Researcher: A helical surface rich in glutamine and glutamate is comfortable in water, so a binder must repay every hydrogen bond it displaces. That is the problem on this DUF2132 domain-containing protein.

Target: MPQEQPNNPLHGITLAQILEQLVQHYGWQELAERIPINCFRSNPSLKSSLTFLRKTPWARERVEGLYLKLRRQTQS

Starting nanobody: QWQLVESGGGLVQAGGSLRLSCTASGRTSVSGNMGWYRQTAGNEREWVAFINGLGQIKYADSVKGRFTISRDNAKNTVYLQMNSLKPEDTAVYYCARIIYFFRTGEETHAWGQGTPVTVSS

Predicted starting complex, target first:
């Protein structure tokens, strides 16, 4: 079996965990400023936001990119 | 040019109450990881209370049941309600935005200027 790619920074991390960590760090208000989508602005919740992100690949990519950026900053 | 400004400190008798406010301005927001700290002369800052962007809250043991942290995102303000104050609560109180470094476990803080609280016996 080929070994898992060691440089896959999202390996083993769910979208739910990513979003939870972003909301813990930024809060919904600052998260919405960085990724201006309506589910982060209007009555936001983890559940409703995950539903939208799972259906919306471009938004998911923005969220994952922001998470990787945060992870690099907090690993310094 | 402080991005976080504390207010509401002052002189109060033991058993009394104060409400501290921490208002963010400019690009700074209070919607994420925020904390209250306090410092007496000659000592390091002591953690008092914490709230994260999901609204999860923690307190230092010395203030549990007496202090309450809260947040009003519309006013860009975090509060510390301090009840049943003791002379030991005398300190300069600081709010901070907390940046947590996962790799090292270190925290860095964006501090306010501080608001002094004196609790007389």
């Amino acid at each position: 079996m080929p070994q898992e790619q060691p440089n896959n920074p999202l390996h083993g991390i769910t979208l739910a965990q990513i979003l939870e960590q972003l909301v813990q760090h930024y809060g919904w208000q600052e998260l919405a400023e960085r990724i201006p989508i309506n589910c982060f602005r209007s009555n936001p919740s983890l559940k409703s936001s995950l539903t939208f992100l799972r259906k919306t690949p471009w938004a998911r990519e923005r969220v994952e990119g922001l998470y990787l950026k945060l992870r690099r900053q907090t690993q310094s | 040019q402080w991005q976080l400004v504390e207010s509401g400190g002052g002189l109060v008798q033991a058993g009394g109450s104060l409400r501290l406010s921490c208002t963010a301005s400019g690009r700074t927001s209070v919607s994420g990881n925020m904390g209250w700290y306090r410092q007496t002369a000659g000592n390091e800052r002591e953690w008092v209370a914490f709230i994260n962007g999901l609204g999860q809250i923690k307190y230092a043991d010395s203030v549990k049941g007496r202090f309450t942290i809260s947040r009003d995102n519309a006013k860009n303000t975090v509060y510390l309600q301090m009840n049943s104050l003791k002379p030991e609560d005398t300190a300069v109180y600081y709010c901070a935005r907390i940046i947590y470094f996962f790799r090292t476990g270190e925290e860095t803080h964006a501090w306010g200027q501080g608001t002094p609280v004196t609790v007389s016996s």

Modeller: These binders have never been made or tested; structures and outcomes alike are computed. Numbering is sequential along each chain, without an antibody scheme. Every mutation is in the binder, and each mutant is compared with the baseline, the best design so far.

Researcher: Is L54R+R103Y tolerated without loss of affinity?

Modeller: No, predicted affinity falls. CDR2 gains a positive charge, while CDR3 trades one for an aromatic ring. Neither the start nor this mutant can be placed reliably on the target, so contacts cannot explain the result.

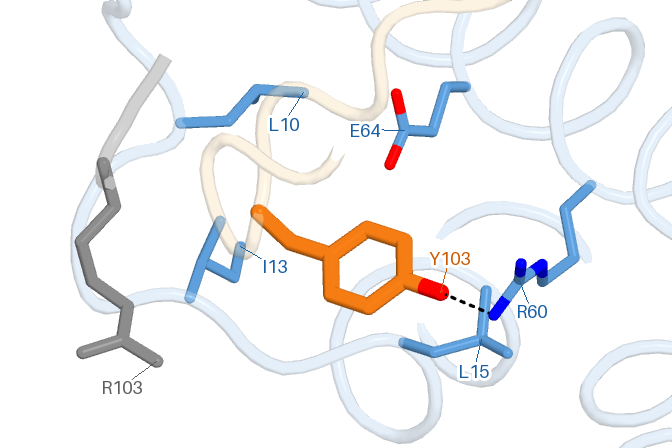
R103Y near target Leu15, Arg60 and Glu64, with the old binder laid onto the new pose, the old side chain gray, the new one orange and target residues blue. Here and below, any dashes link polar atoms that lie close in one sampled model; the discussion ignores those that don't recur across predictions.

Researcher: What's the binding verdict on G32Y+Y100N?

Modeller: Unfavorable: weaker predicted binding. A flexible CDR1 glycine becomes bulky, and a CDR3 ring becomes a small amide. The binding geometry is still uncertain, and the start remains the baseline.

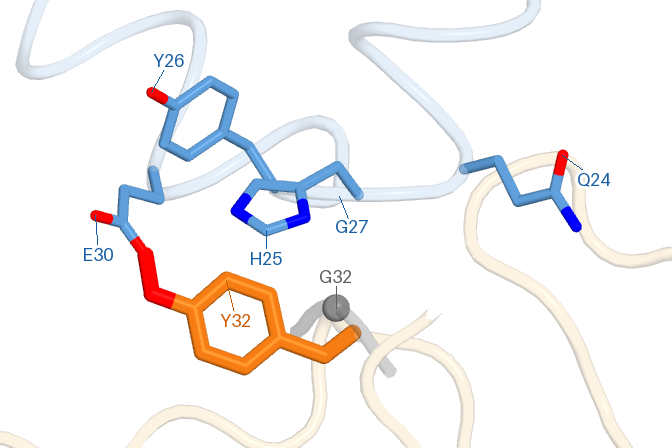
G32Y with target Gln24, His25, Tyr26, Gly27 and Glu30.

Researcher: What happens to binding with I99F+F101N?

Modeller: Predicted binding increases greatly, and this becomes the baseline. A definite pose emerges, with CDR3's Phe99 against target His25 and the binder's Asn101 against target Thr74. A phenyl ring may suit the flat histidine, and an amide the polar threonine, but their contributions cannot be separated.

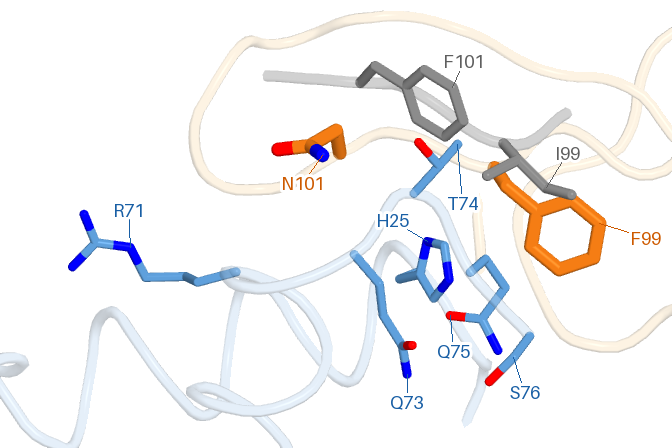
I99F+F101N with target His25, Arg71, Gln73, Thr74 and Gln75.

Researcher: Does L54Y+N101A bind more tightly or more loosely than that baseline?

Modeller: Far more loosely, in the prediction, with no dependable pose. In the baseline, CDR2's Leu54 rests on target Val23, Gln24 and Leu46, a largely hydrophobic patch where tyrosine may be too large. Alanine also removes the amide from the residue beside target Thr74.

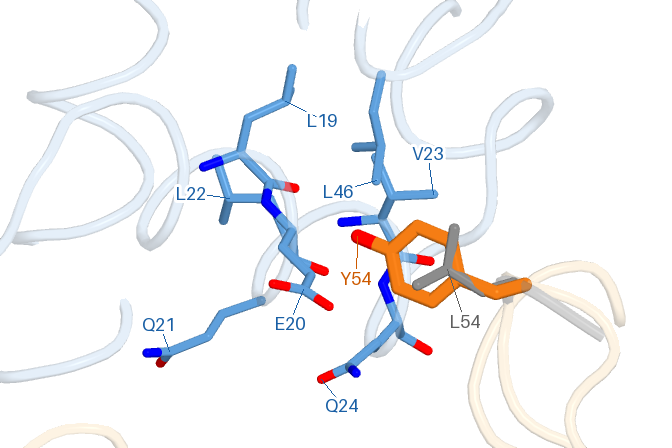
L54Y laid onto the earlier pose, near target Glu20, Val23, Gln24 and Leu46.

Researcher: How does F99Y+F102L alter recognition of the target?

Modeller: Modelled recognition worsens. Binder Tyr99 keeps target His25 and adds Gln75 and Ser76. But CDR3's Phe102 spans two target helices, touching Gln21 and His25 on one and Tyr67, Leu70 and Arg71 on the other, whereas leucine reaches only the second. Losing that bridge may be the cost, though binder Asn52 also leaves target Gln24.

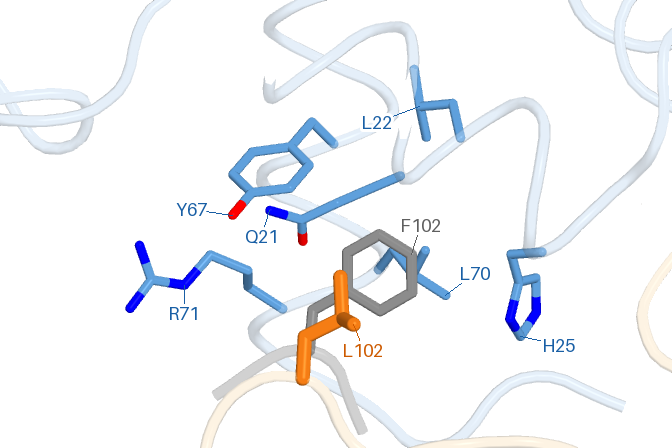
F102L with target Gln21, Leu22, His25, Tyr67, Leu70 and Arg71.

Researcher: Can the binder take I98T+F102M without losing affinity?

Modeller: No, computed affinity drops sharply and the placement becomes uncertain. Flexible methionine may be a poor substitute for the bridging ring. CDR3's Ile98 has no consistent target contact, so any harm from threonine might come through loop shape.

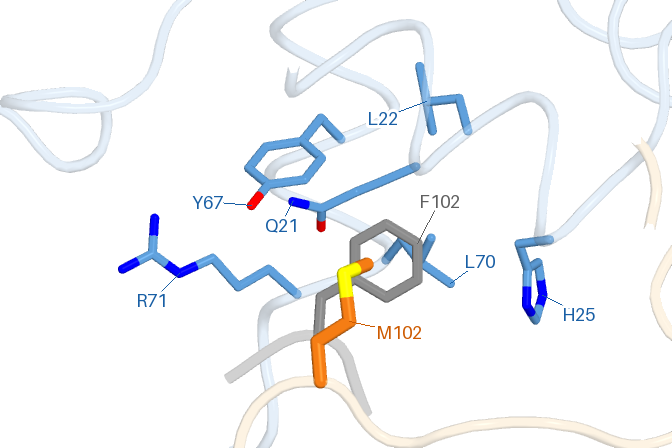
F102M with target Gln21, His25, Tyr67, Leu70 and Arg71.

Researcher: What's the verdict on F99S+R103L?

Modeller: Very unfavorable: much weaker predicted binding, without a clear pose. Serine removes the ring lying against target His25, and leucine removes the charge from a residue that only grazes target Arg71. The ring seems the likelier loss, though it is not isolated.

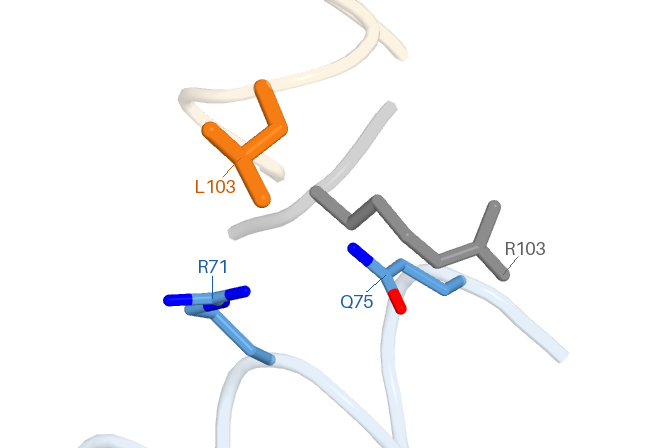
R103L with target Arg71 and Gln75.

Researcher: Suppose S29Y+S31T goes in. What happens to binding?

Modeller: It is predicted to increase, and both mutations carry forward. In CDR1, Ser29 only brushes target Gln29 and Glu30, while tyrosine lies against both and reaches Glu33. Binder Thr31 keeps serine's hydrogen bond to the target's Tyr26 backbone but loses the one to Glu30, so the tyrosine's broader surface may drive the gain. Elsewhere, binder Asn33 gains a hydrogen bond to target His25, binder Phe102 a backbone bond with target Leu70, and binder Arg103 firmer contact with target Arg71.

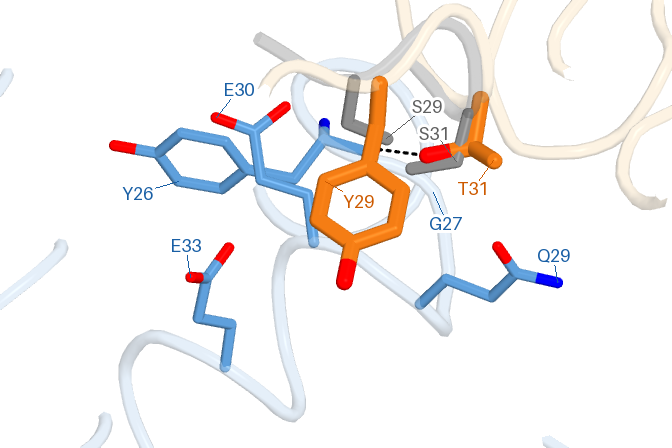
S29Y+S31T with target Tyr26, Gly27, Gln29, Glu30 and Glu33.

Researcher: Is F99L+R103K tighter or looser than the new baseline?

Modeller: Looser, as modelled. Binder Phe99 now lies against target His25, Gln75 and Ser76, whereas leucine merely skims the first two. Lysine preserves the contact with target Arg71, which points toward the missing ring as the cause. The newly gained hydrogen bonds to target His25 and Leu70 also disappear.

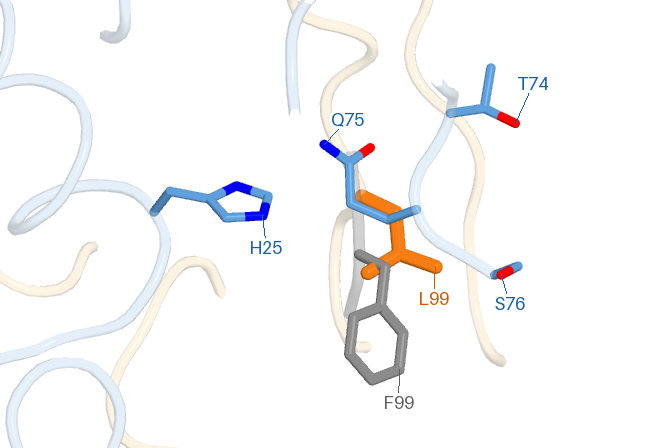
F99L with target His25, Thr74, Gln75 and Ser76.

Researcher: How does G32N+F102S change recognition?

Modeller: Predicted recognition worsens greatly, leaving no reliable pose. Binder Gly32 pairs backbone to backbone with target Tyr26, a close approach that a side chain might obstruct. Serine is also small and polar beside the ring it replaces, whose target partners now include Leu22. Either change could be responsible.

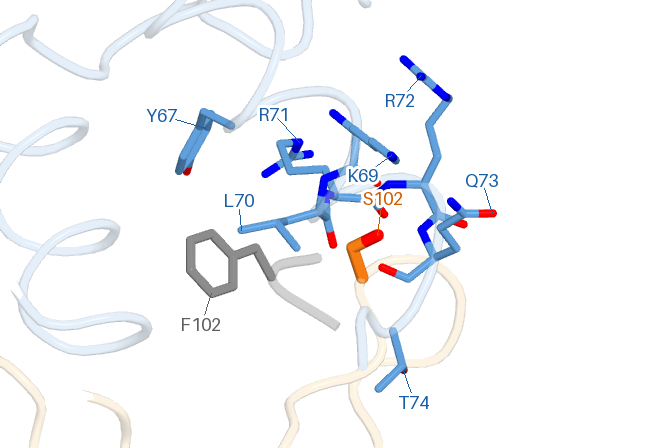
F102S laid onto the earlier pose, near target Tyr67, Leu70, Arg71 and Thr74.

Researcher: Is affinity preserved with Y29S+F99Y?

Modeller: No, a large loss is predicted. Binder Ser29 gives up target Glu33 and scarcely reaches Gln29 and Glu30, while binder Tyr99 keeps target His25 and Gln75 but loses Ser76. The hydrogen bonds to target His25 and Leu70 go too. This fits a useful ring at position 29, though the added hydroxyl at 99 may also hurt.

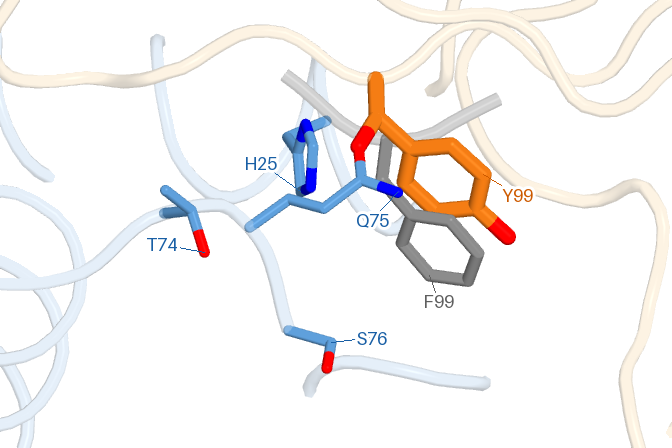
F99Y with target His25, Thr74, Gln75 and Ser76.

Researcher: And the binding verdict on N52T+F102L?

Modeller: Strongly unfavorable: far weaker computed binding, with no settled placement. Leucine again replaces the ring between the helices, and branched threonine may fit poorly where CDR2's Asn52 meets target Gln24. The baseline has changed since the earlier F102L mutant, so the larger drop cannot simply be assigned to N52T.

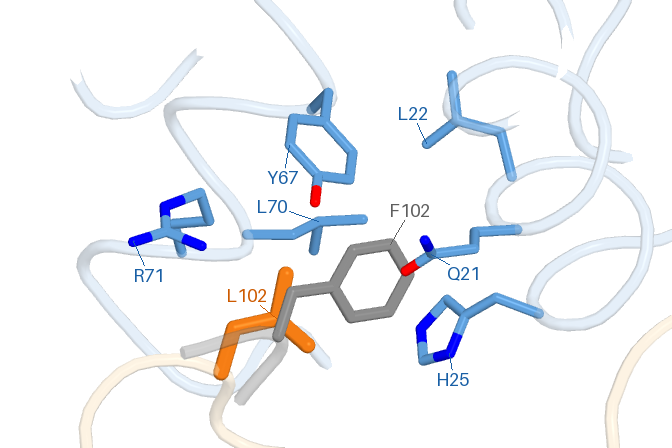
F102L laid onto the earlier pose, near target Gln21, Leu22, His25, Tyr67 and Leu70.

Researcher: If T31S+Y100R is introduced, what does binding do?

Modeller: It increases in the prediction, making this the baseline. The restored binder Ser31 hydrogen-bonds to the target backbone at Glu30 as well as Tyr26, and touches Gly27. Binder Arg100, like the tyrosine before it, only brushes target His25, Leu70 and Thr74. Binder Arg27 gains a salt bridge with target Glu33, and binder Asn101 a hydrogen bond to the target's Gln73 backbone. Serine may seat CDR1 better, but arginine could help indirectly.

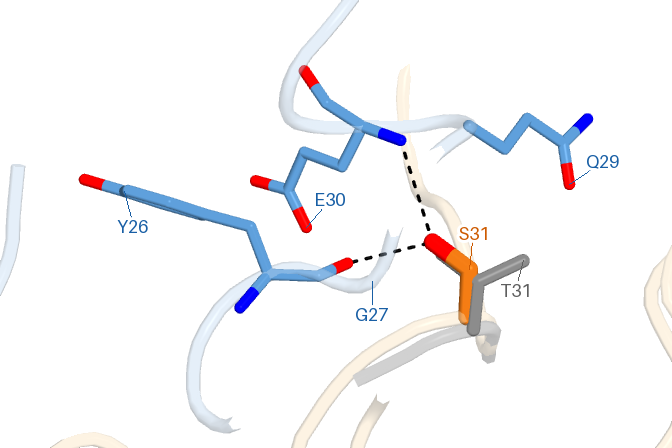
T31S with target Tyr26, Gly27, Gln29 and Glu30.

Researcher: Does Y29T+F102L hold the target more tightly or more loosely?

Modeller: More loosely, by prediction. Binder Tyr29 covers target Gln29, Glu30 and Glu33, now hydrogen-bonding to the last. Threonine touches Gln29 and bonds to Glu30 but misses Glu33, whose salt bridge also goes. Binder Leu102 loses target Gln21, Leu22 and His25. Both replacements plausibly lack reach.

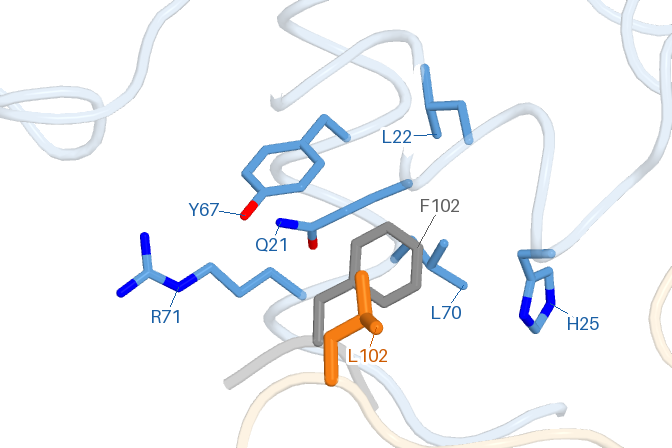
F102L with target Gln21, Leu22, His25, Tyr67, Leu70 and Arg71.

Researcher: What does S31Y+T108K do to recognition?

Modeller: Computed recognition worsens. Binder Tyr31 rests on target Gln29 and Glu30 but forfeits serine's hydrogen bonds, and binder Gly32 loses its bond with target Tyr26. CDR3's Lys108 keeps threonine's contact with target Thr74 and adds a bond to the Gln75 backbone. New bonds also form to target Gln24 and His25, but the disturbance in CDR1 appears to outweigh these gains.

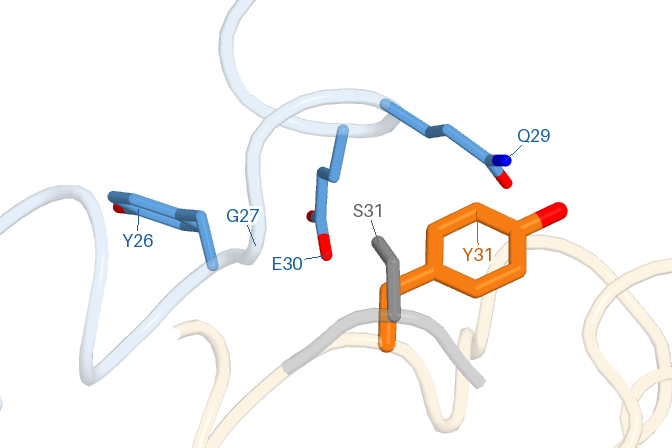
S31Y with target Tyr26, Gly27, Gln29 and Glu30.

Researcher: Is G53Y+N101Q tolerated with affinity intact?

Modeller: No, predicted affinity falls steeply and the pose becomes unreliable. CDR2's Gly53 makes a backbone hydrogen bond with target Gln24, where a ring may not fit. Binder Asn101 bonds to the target backbone at Arg71 and Gln73, and the longer glutamine may misplace its amide. Either could explain the loss.

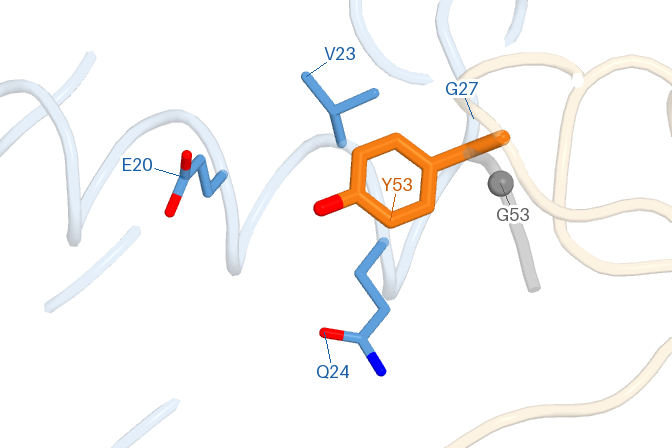
G53Y with target Glu20, Val23, Gln24 and Gly27.

Researcher: Which design ranks highest overall?

Modeller: The one carrying S29Y+I99F+Y100R+F101N, with position 31 back to serine. It is predicted to bind far better than the start, through a confidently modelled interface.

Final sequence: QWQLVESGGGLVQAGGSLRLSCTASGRTYVSGNMGWYRQTAGNEREWVAFINGLGQIKYADSVKGRFTISRDNAKNTVYLQMNSLKPEDTAVYYCARIFRNFRTGEETHAWGQGTPVTVSS

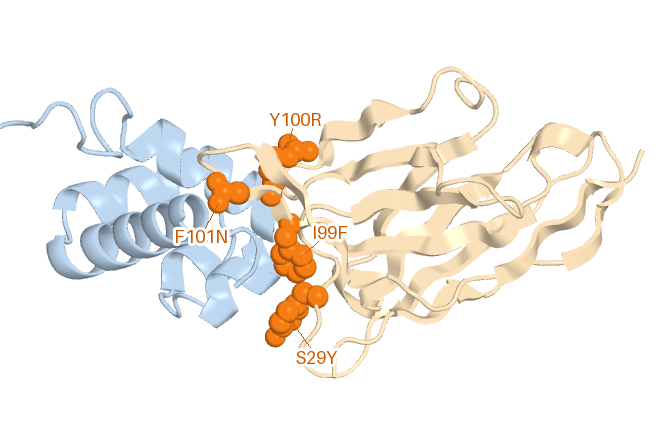
The whole final complex, with the target pale blue, the binder pale orange and the side chains that differ from the start as orange spheres.

Researcher: What does this target want from a binder?

Modeller: The predictions favor aromatic rings at key binder positions: Phe102 bridging the helices, Phe99 against target His25, and Tyr29 along target Gln29, Glu30 and Glu33. Around them, they favor small binder residues that hydrogen-bond to the target backbone, namely Ser31, Gly32, Gly53 and Asn101. Binder Leu54 covers target Val23, binder Asn52 and Gln56 meet target Gln24, and binder Arg27 and Arg97 pair with target Glu33 and Glu30, respectively.

The predictions disfavor replacing those rings with nonaromatic side chains, adding a hydroxyl at 99, putting bulk at 31, 32, 53 or 54, and shortening or lengthening Asn101. Because the mutations come in pairs, each preference at a single position remains an inference.